# Replacements in a minibinder against a Lachnospiraceae DUF1492 protein

The starting design is an 83-residue helical minibinder whose first two helices lie against one helix of the target, a DUF1492 domain-containing protein from Lachnospiraceae. Nothing here was tested at the bench: structures and binding effects are all model predictions.

Target sequence: MDKKILIEYADMKEEIKDLRRRIAEDKKKIEQLNKITVQDSVACGKKGNKPLRTVKITGFPQREYEKREFLLEKRIAKLQMLETDLLEKQIQVEEYIGQIKKSEIRMILRFYYIDDLSWVQVSHRMNEVFPKKRKAYTEDSCRCKHNRYLEKFEKTTETTVLKC

Starting binder: NEKKRKIKRSIFLLLYLMFREFGKSYGGNYNFLFKLYRALNNDPDEFEDLLKKFIDKAPKKNKKKLRKLYKKIMKKKKKYLKQ

Binder helix 1 follows the target from Glu69 to Met81, while helix 2 gathers around target Phe70. Every replacement below is in the binder, and the contact partners named are target residues.

## Lys8Pro, Tyr16Leu, Tyr30Gly

Binder Lys8 forms a salt bridge with target Glu69, Tyr16 lies against Lys74, Ala77, Lys78 and Met81, and Tyr30 touches Phe70 and Lys74. This mutant ranks far lower than the start and has no reliable placement. Proline and glycine may weaken both helices, while two aromatic rings are also lost.

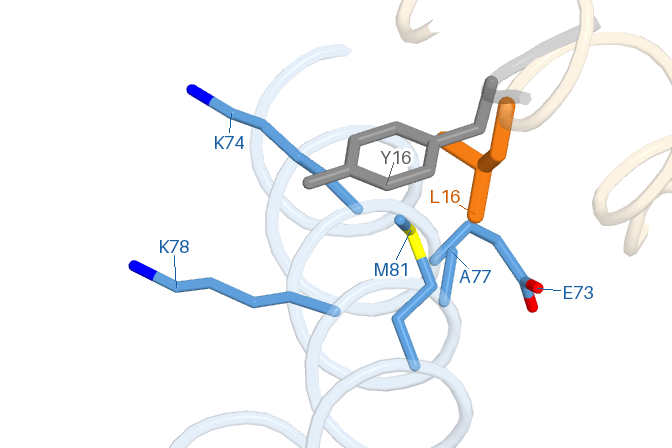
Tyr16Leu overlaid on the earlier pose near target Lys74, Ala77 and Met81, with the old side chain gray, the new orange and target residues blue. These views use one predicted model apiece and draw its polar contacts as dashes; only those that persist from model to model count as bonds in the text.

## Tyr16His, Tyr30Gln

The same tyrosines, both touching target Lys74, become smaller polar residues. The modelled interaction gets much weaker, and the binding geometry is uncertain. Reduced nonpolar coverage is one possible cause.

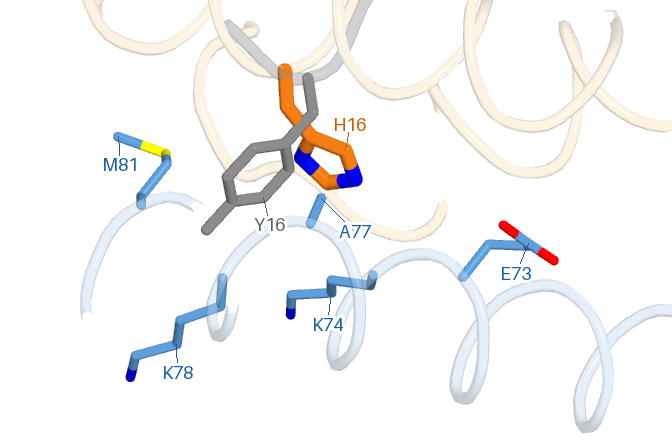
Tyr16His overlaid on the earlier pose near target Lys74, Ala77 and Met81.

## Leu17Trp, Arg20Tyr, Leu33Tyr

Binder Leu17 and Arg20 rest on target Met81, and Leu33 on Phe70. Making all three aromatic is predicted to diminish binding sharply. No dependable arrangement emerges, perhaps because the rings crowd the interface.

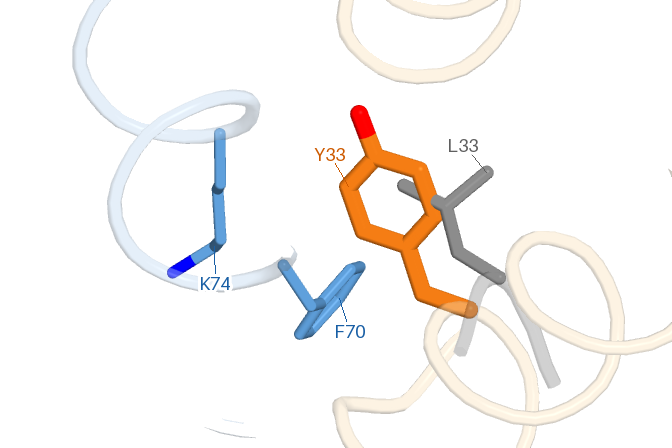
Leu33Tyr beside target Phe70 and Lys74.

## Tyr16Phe, Tyr30Asp

Binder Tyr16, over target Ala77 and its neighbors, loses its hydroxyl, and Tyr30, against Phe70 and Lys74, becomes acidic. The mutant ranks higher and becomes the running best. Phe16 keeps Lys74, Ala77 and Met81, while Asp30 retains its partners and adds a salt bridge to Lys74. Pairing that charge while preserving a ring nearby plausibly helps.

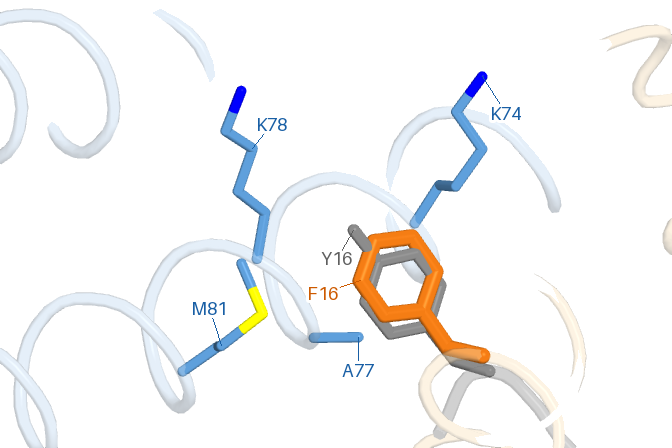
Tyr16Phe with target Lys74, Ala77, Lys78 and Met81.

## Arg9Thr, Leu13Lys, Arg38Glu

Binder Arg9 pairs with target Glu73 and touches Ile76, Leu13 covers Ala77, and Arg38 pairs with Glu66 near the like-charged Arg63. These replacements are predicted to destabilize the complex severely. Thr9 and Lys13 hydrogen-bond to Glu73 and Gln80, respectively, and Glu38 pairs with Arg63 but sits near Glu66, trading one repulsion for another. The new polar bonds apparently cannot offset packing lost elsewhere, on Met81, Phe70 and Glu66.

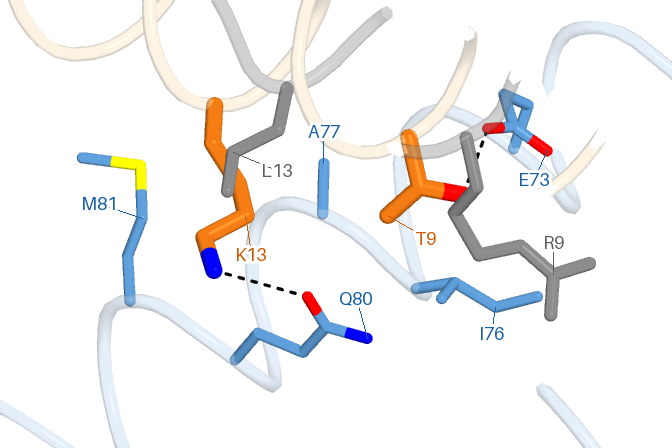
Arg9Thr and Leu13Lys near target Glu73, Ala77 and Gln80.

## Phe16Arg, Tyr37Trp, Tyr80Leu

Binder Phe16 covers target Lys74, Ala77 and Met81. Tyr37 hydrogen-bonds to Glu69 and touches Phe70 and Glu73, while binder Tyr80 has no lasting contact. The mutant falls far below the running best, without a trustworthy pose. Arginine may be unwelcome on a nonpolar patch flanked by lysines.

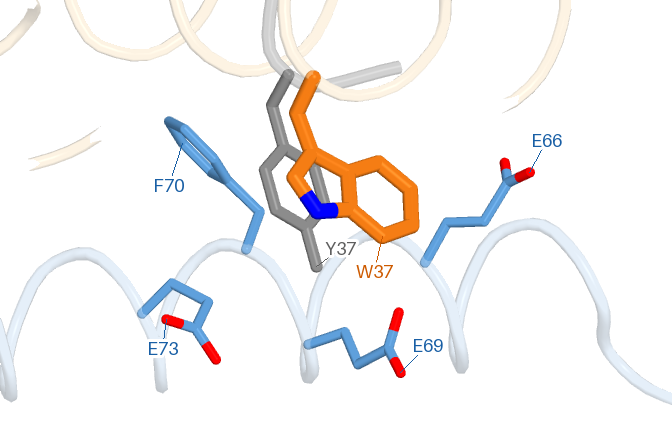
Tyr37Trp overlaid on the earlier pose near target Glu69, Phe70 and Glu73.

## Phe12Leu, Tyr37Trp, Asp49Lys

Binder Phe12 spans target Phe70, Glu73, Lys74 and Ala77, Tyr37 hydrogen-bonds to Glu69, and Asp49 makes no regular contact. The modelled interaction gets weaker. Leu12 reaches only Glu73, and Trp37 touches Glu69 and Phe70 without the hydrogen bond, so thinner central contact may be responsible.

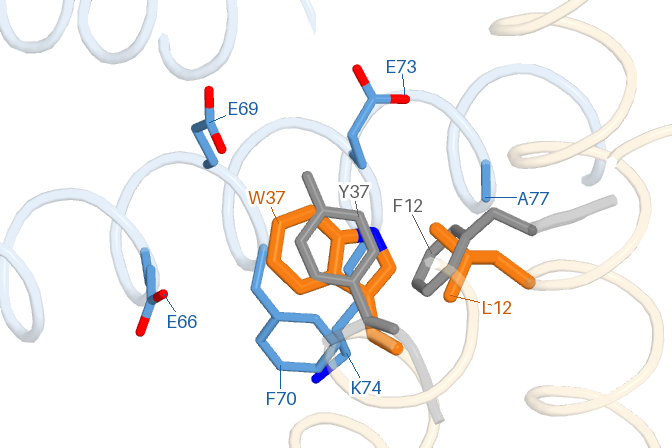
Tyr37Trp and Phe12Leu near target Glu69, Phe70 and Glu73.

## Phe12Ile, Phe34Tyr, Lys57Ser

Binder Phe12 reaches from target Phe70 to Ala77, Phe34 touches Glu66, Lys67 and Phe70, and Lys57 has no steady partner. Predicted binding drops steeply. Ile12 retains only Glu73, Tyr34 loses Glu66, and binder Asp30 leaves Phe70, again suggesting insufficient packing.

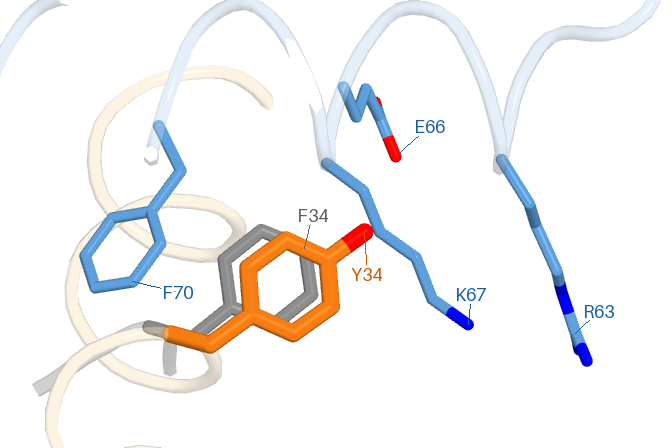
Phe34Tyr with target Glu66, Lys67 and Phe70.

## Arg9Ile, Phe12Ile, Tyr37Trp

Binder Arg9 pairs with target Glu73, Phe12 spans Phe70 to Ala77, and Tyr37 hydrogen-bonds to Glu69. This combination is predicted to boost binding and becomes the running best. Ile9 covers Glu73, Ile76 and Ala77, Ile12 touches Glu73 and Ala77, and Trp37 lies against Glu66, Glu69 and Phe70 while hydrogen-bonding to Glu73. Binder Arg5 now pairs with Glu69 and Glu73.

Ile12 and Trp37 each appeared in lower-ranked mutants, so context seems to matter. Ile9 may supply nonpolar packing while Arg5 takes over the charge pairing.

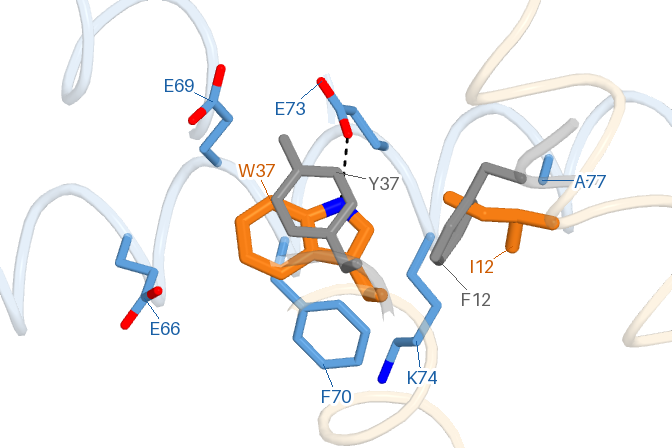
Tyr37Trp and Phe12Ile near target Phe70, Glu73 and Ala77.

## Lys8Arg, Tyr26Leu, Gly27Asp

Binder Lys8 now pairs with target Glu73, while loop residues Tyr26 and Gly27 lack stable contacts. The modelled interaction gets stronger, and this mutant is carried forward as the running best. Arg8 bridges both Glu69 and Glu73, Leu26 reaches Met81, and Asp27 pairs with Lys78. Each suits its partner chemically, though their contributions cannot be separated.

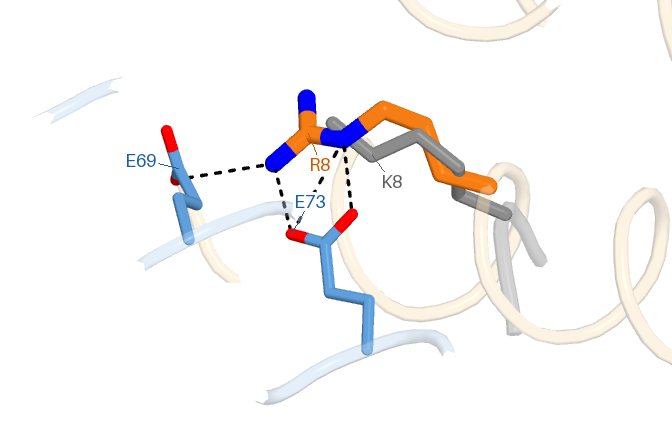
Lys8Arg with target Glu69 and Glu73.

## Ile12Ser, Asp30Glu, Arg38Ile

Binder Ile12 contacts target Glu73, Lys74 and Ala77, Asp30 pairs with Lys74, and Arg38 sits near Arg63. The mutant ranks lower. Glu30 keeps the salt bridge and Ile38 touches Glu66, but Ser12 only grazes Ala77. Binder Leu17 and Leu26 leave Met81, and Asp27 switches from Lys78 to Lys74. Lost nonpolar packing probably outweighs removing the repulsion.

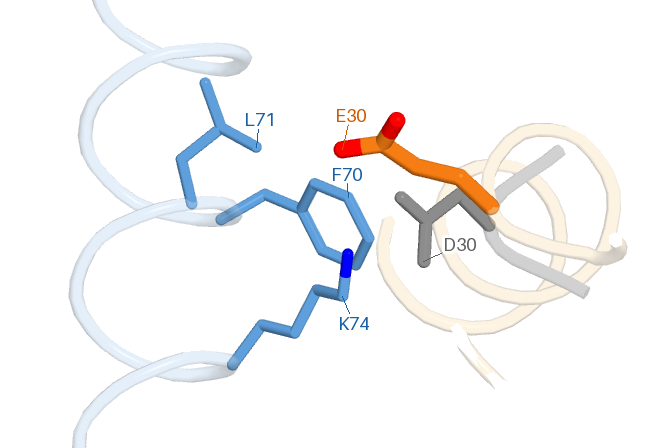
Asp30Glu near target Phe70 and Lys74.

## Phe34Tyr, Ala58Ser

Binder Phe34 rests on target Phe70, and Ala58 has no persistent contact. Predicted binding is essentially unchanged, so the running best stays. Tyr34 keeps Phe70, suggesting that the hydroxyl is tolerated here.

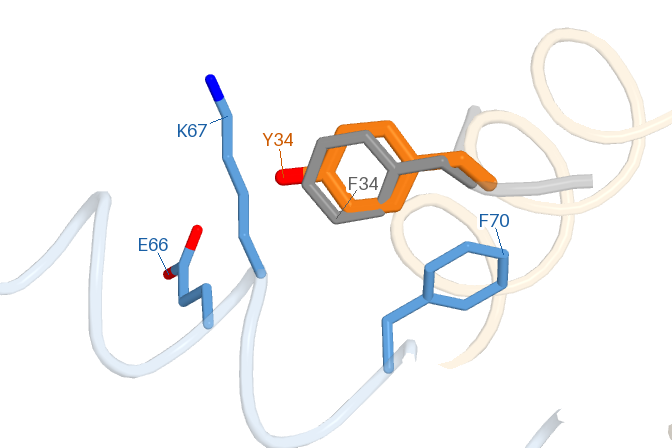
Phe34Tyr near target Glu66, Lys67 and Phe70.

## Leu13Tyr, Phe16Tyr, Phe34Tyr

Binder Leu13 touches target Ala77 and Met81, Phe16 covers those plus Lys74 and Lys78, and Phe34 meets Phe70. The mutant ranks about level and is not kept. Tyr13 trades Ala77 for Gln80, and the other rings keep their partners. Position 16 seems to accept either ring, hinting that Asp30 mattered more in the earlier gain.

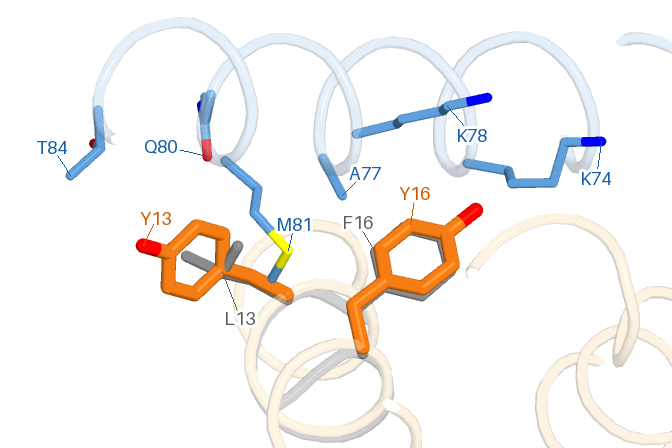
Phe16Tyr and Leu13Tyr near target Ala77, Gln80 and Met81.

## Ser25Gly, Phe34Tyr, Tyr70Phe

Of binder Ser25, Phe34 and Tyr70, only Phe34 consistently touches the target, at Phe70. The modelled interaction holds steady, leaving the running best in place. Tyr34 adds a hydrogen bond to Glu66, which may merely replace bonds to water.

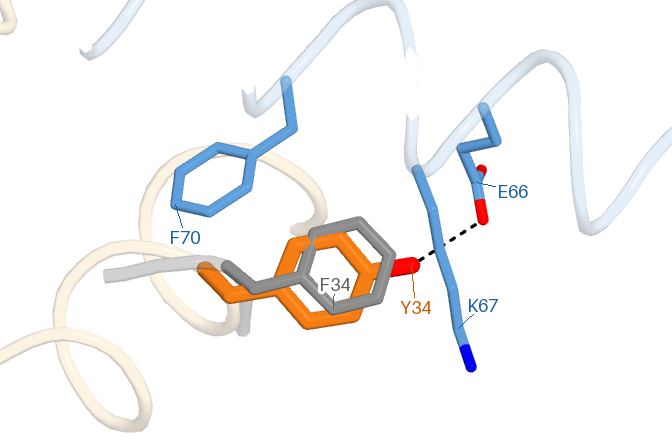
Phe34Tyr alongside target Glu66, Lys67 and Phe70.

## Ile9Leu, Leu13Gly, Phe34Leu

Binder Ile9 covers target Glu73, Ile76 and Ala77, Leu13 meets Ala77 and Met81, and Phe34 touches Phe70. The replacements are predicted to diminish binding. Leu34 keeps Phe70, but Leu9 loses Ala77 and Gly13 scarcely reaches its partners. Glycine probably leaves a gap and may loosen helix 1.

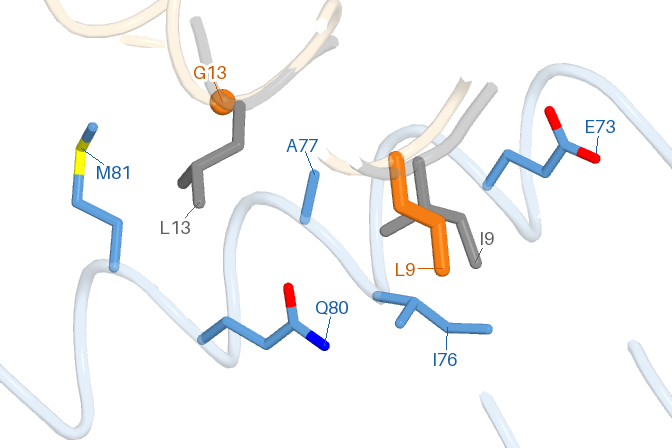
Ile9Leu and Leu13Gly near target Ile76, Ala77 and Met81.

## Arg8Tyr, Arg20Lys, Phe34Leu

Binder Arg8 bridges target Glu69 and Glu73, Arg20 touches Met81 and pairs with Asp85, and Phe34 contacts Phe70. The mutant ranks much lower, and its placement is unresolved. Tyrosine cannot form Arg8's salt bridges, a plausible but unisolated cause.

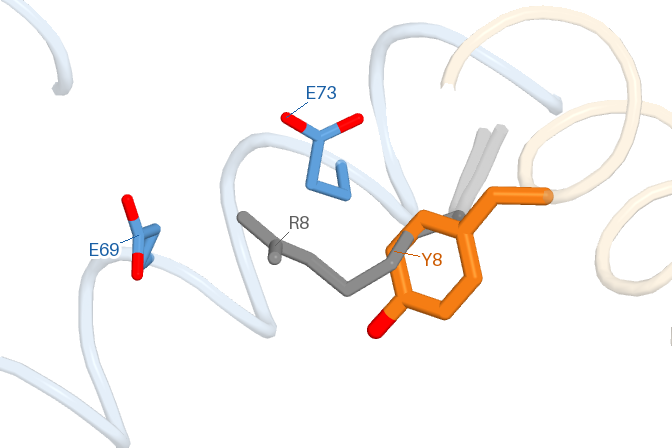
Arg8Tyr near target Glu69 and Glu73.

## Phe34Tyr, Lys35Ser

Binder Phe34 lies on target Phe70, while neighboring Lys35 has no regular partner. Predicted stability stays about the same, and the running best remains. Tyr34 additionally touches Lys67, with no evident benefit.

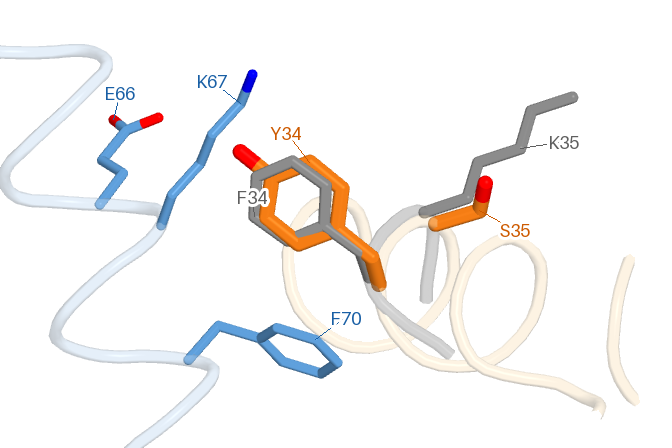
Phe34Tyr and Lys35Ser near target Glu66, Lys67 and Phe70.

## Phe16Leu, Asp27Asn, Asp30Phe

Binder Phe16 spans target Lys74 to Met81, while Asp27 and Asp30 pair with Lys78 and Lys74, respectively. The changes are predicted to destabilize the complex greatly. The binder shifts: Leu16 keeps only Ala77, Asn27 disengages, and Phe30 touches Phe70 and Lys74. Losing both salt bridges along with the ring at 16 likely explains the fall.

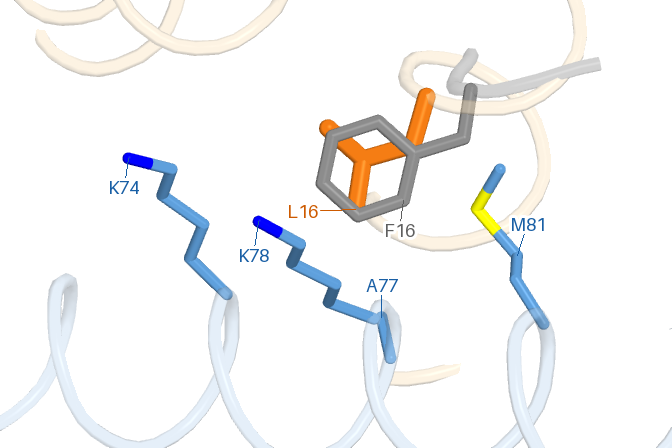
Phe16Leu with target Lys74, Ala77, Lys78 and Met81.

## The overall best and what the target wants

The best design combines Lys8Arg, Arg9Ile, Phe12Ile, Tyr16Phe, Tyr26Leu, Gly27Asp, Tyr30Asp and Tyr37Trp. It ranks far above the start, and its interface is predicted with confidence.

Final binder: NEKKRKIRISIILLLFLMFREFGKSLDGNDNFLFKLWRALNNDPDEFEDLLKKFIDKAPKKNKKKLRKLYKKIMKKKKKYLKQ

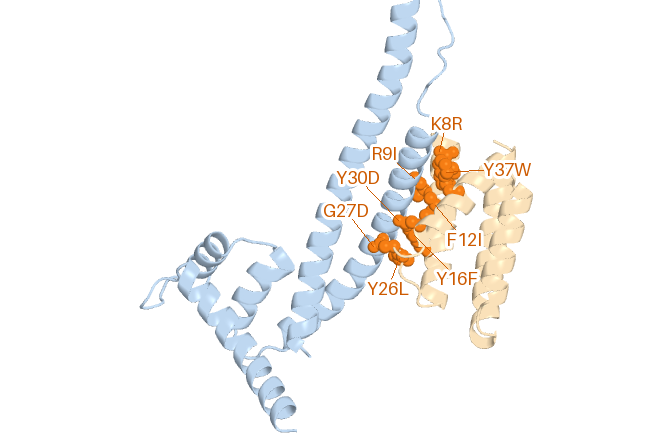
The final complex, with the target pale blue, the binder pale orange and side chains differing from the start as orange spheres.

The predictions favor nonpolar coverage of target Ile76, Ala77 and Met81, using binder isoleucines at 9 and 12, leucine or tyrosine at 13, phenylalanine or tyrosine at 16, and leucines at 17 and 26. Target Phe70 is covered by binder Leu33, either ring at 34, and Trp37, which also hydrogen-bonds to Glu73.

Around this core, the predictions favor complementary charges: binder Arg5 and Arg8 for target Glu69 and Glu73, Arg20 for Asp85, and aspartates at 27 and 30 for Lys78 and Lys74.

They disfavor combinations that put proline or glycine in the contact helices, shrink positions 12 or 13 drastically, put leucine, histidine or arginine at 16, enlarge 17, 20 and 33 together, or remove the charges at 8, 27 and 30. Because replacements came in groups, these preferences are inferences that depend on the surrounding residues.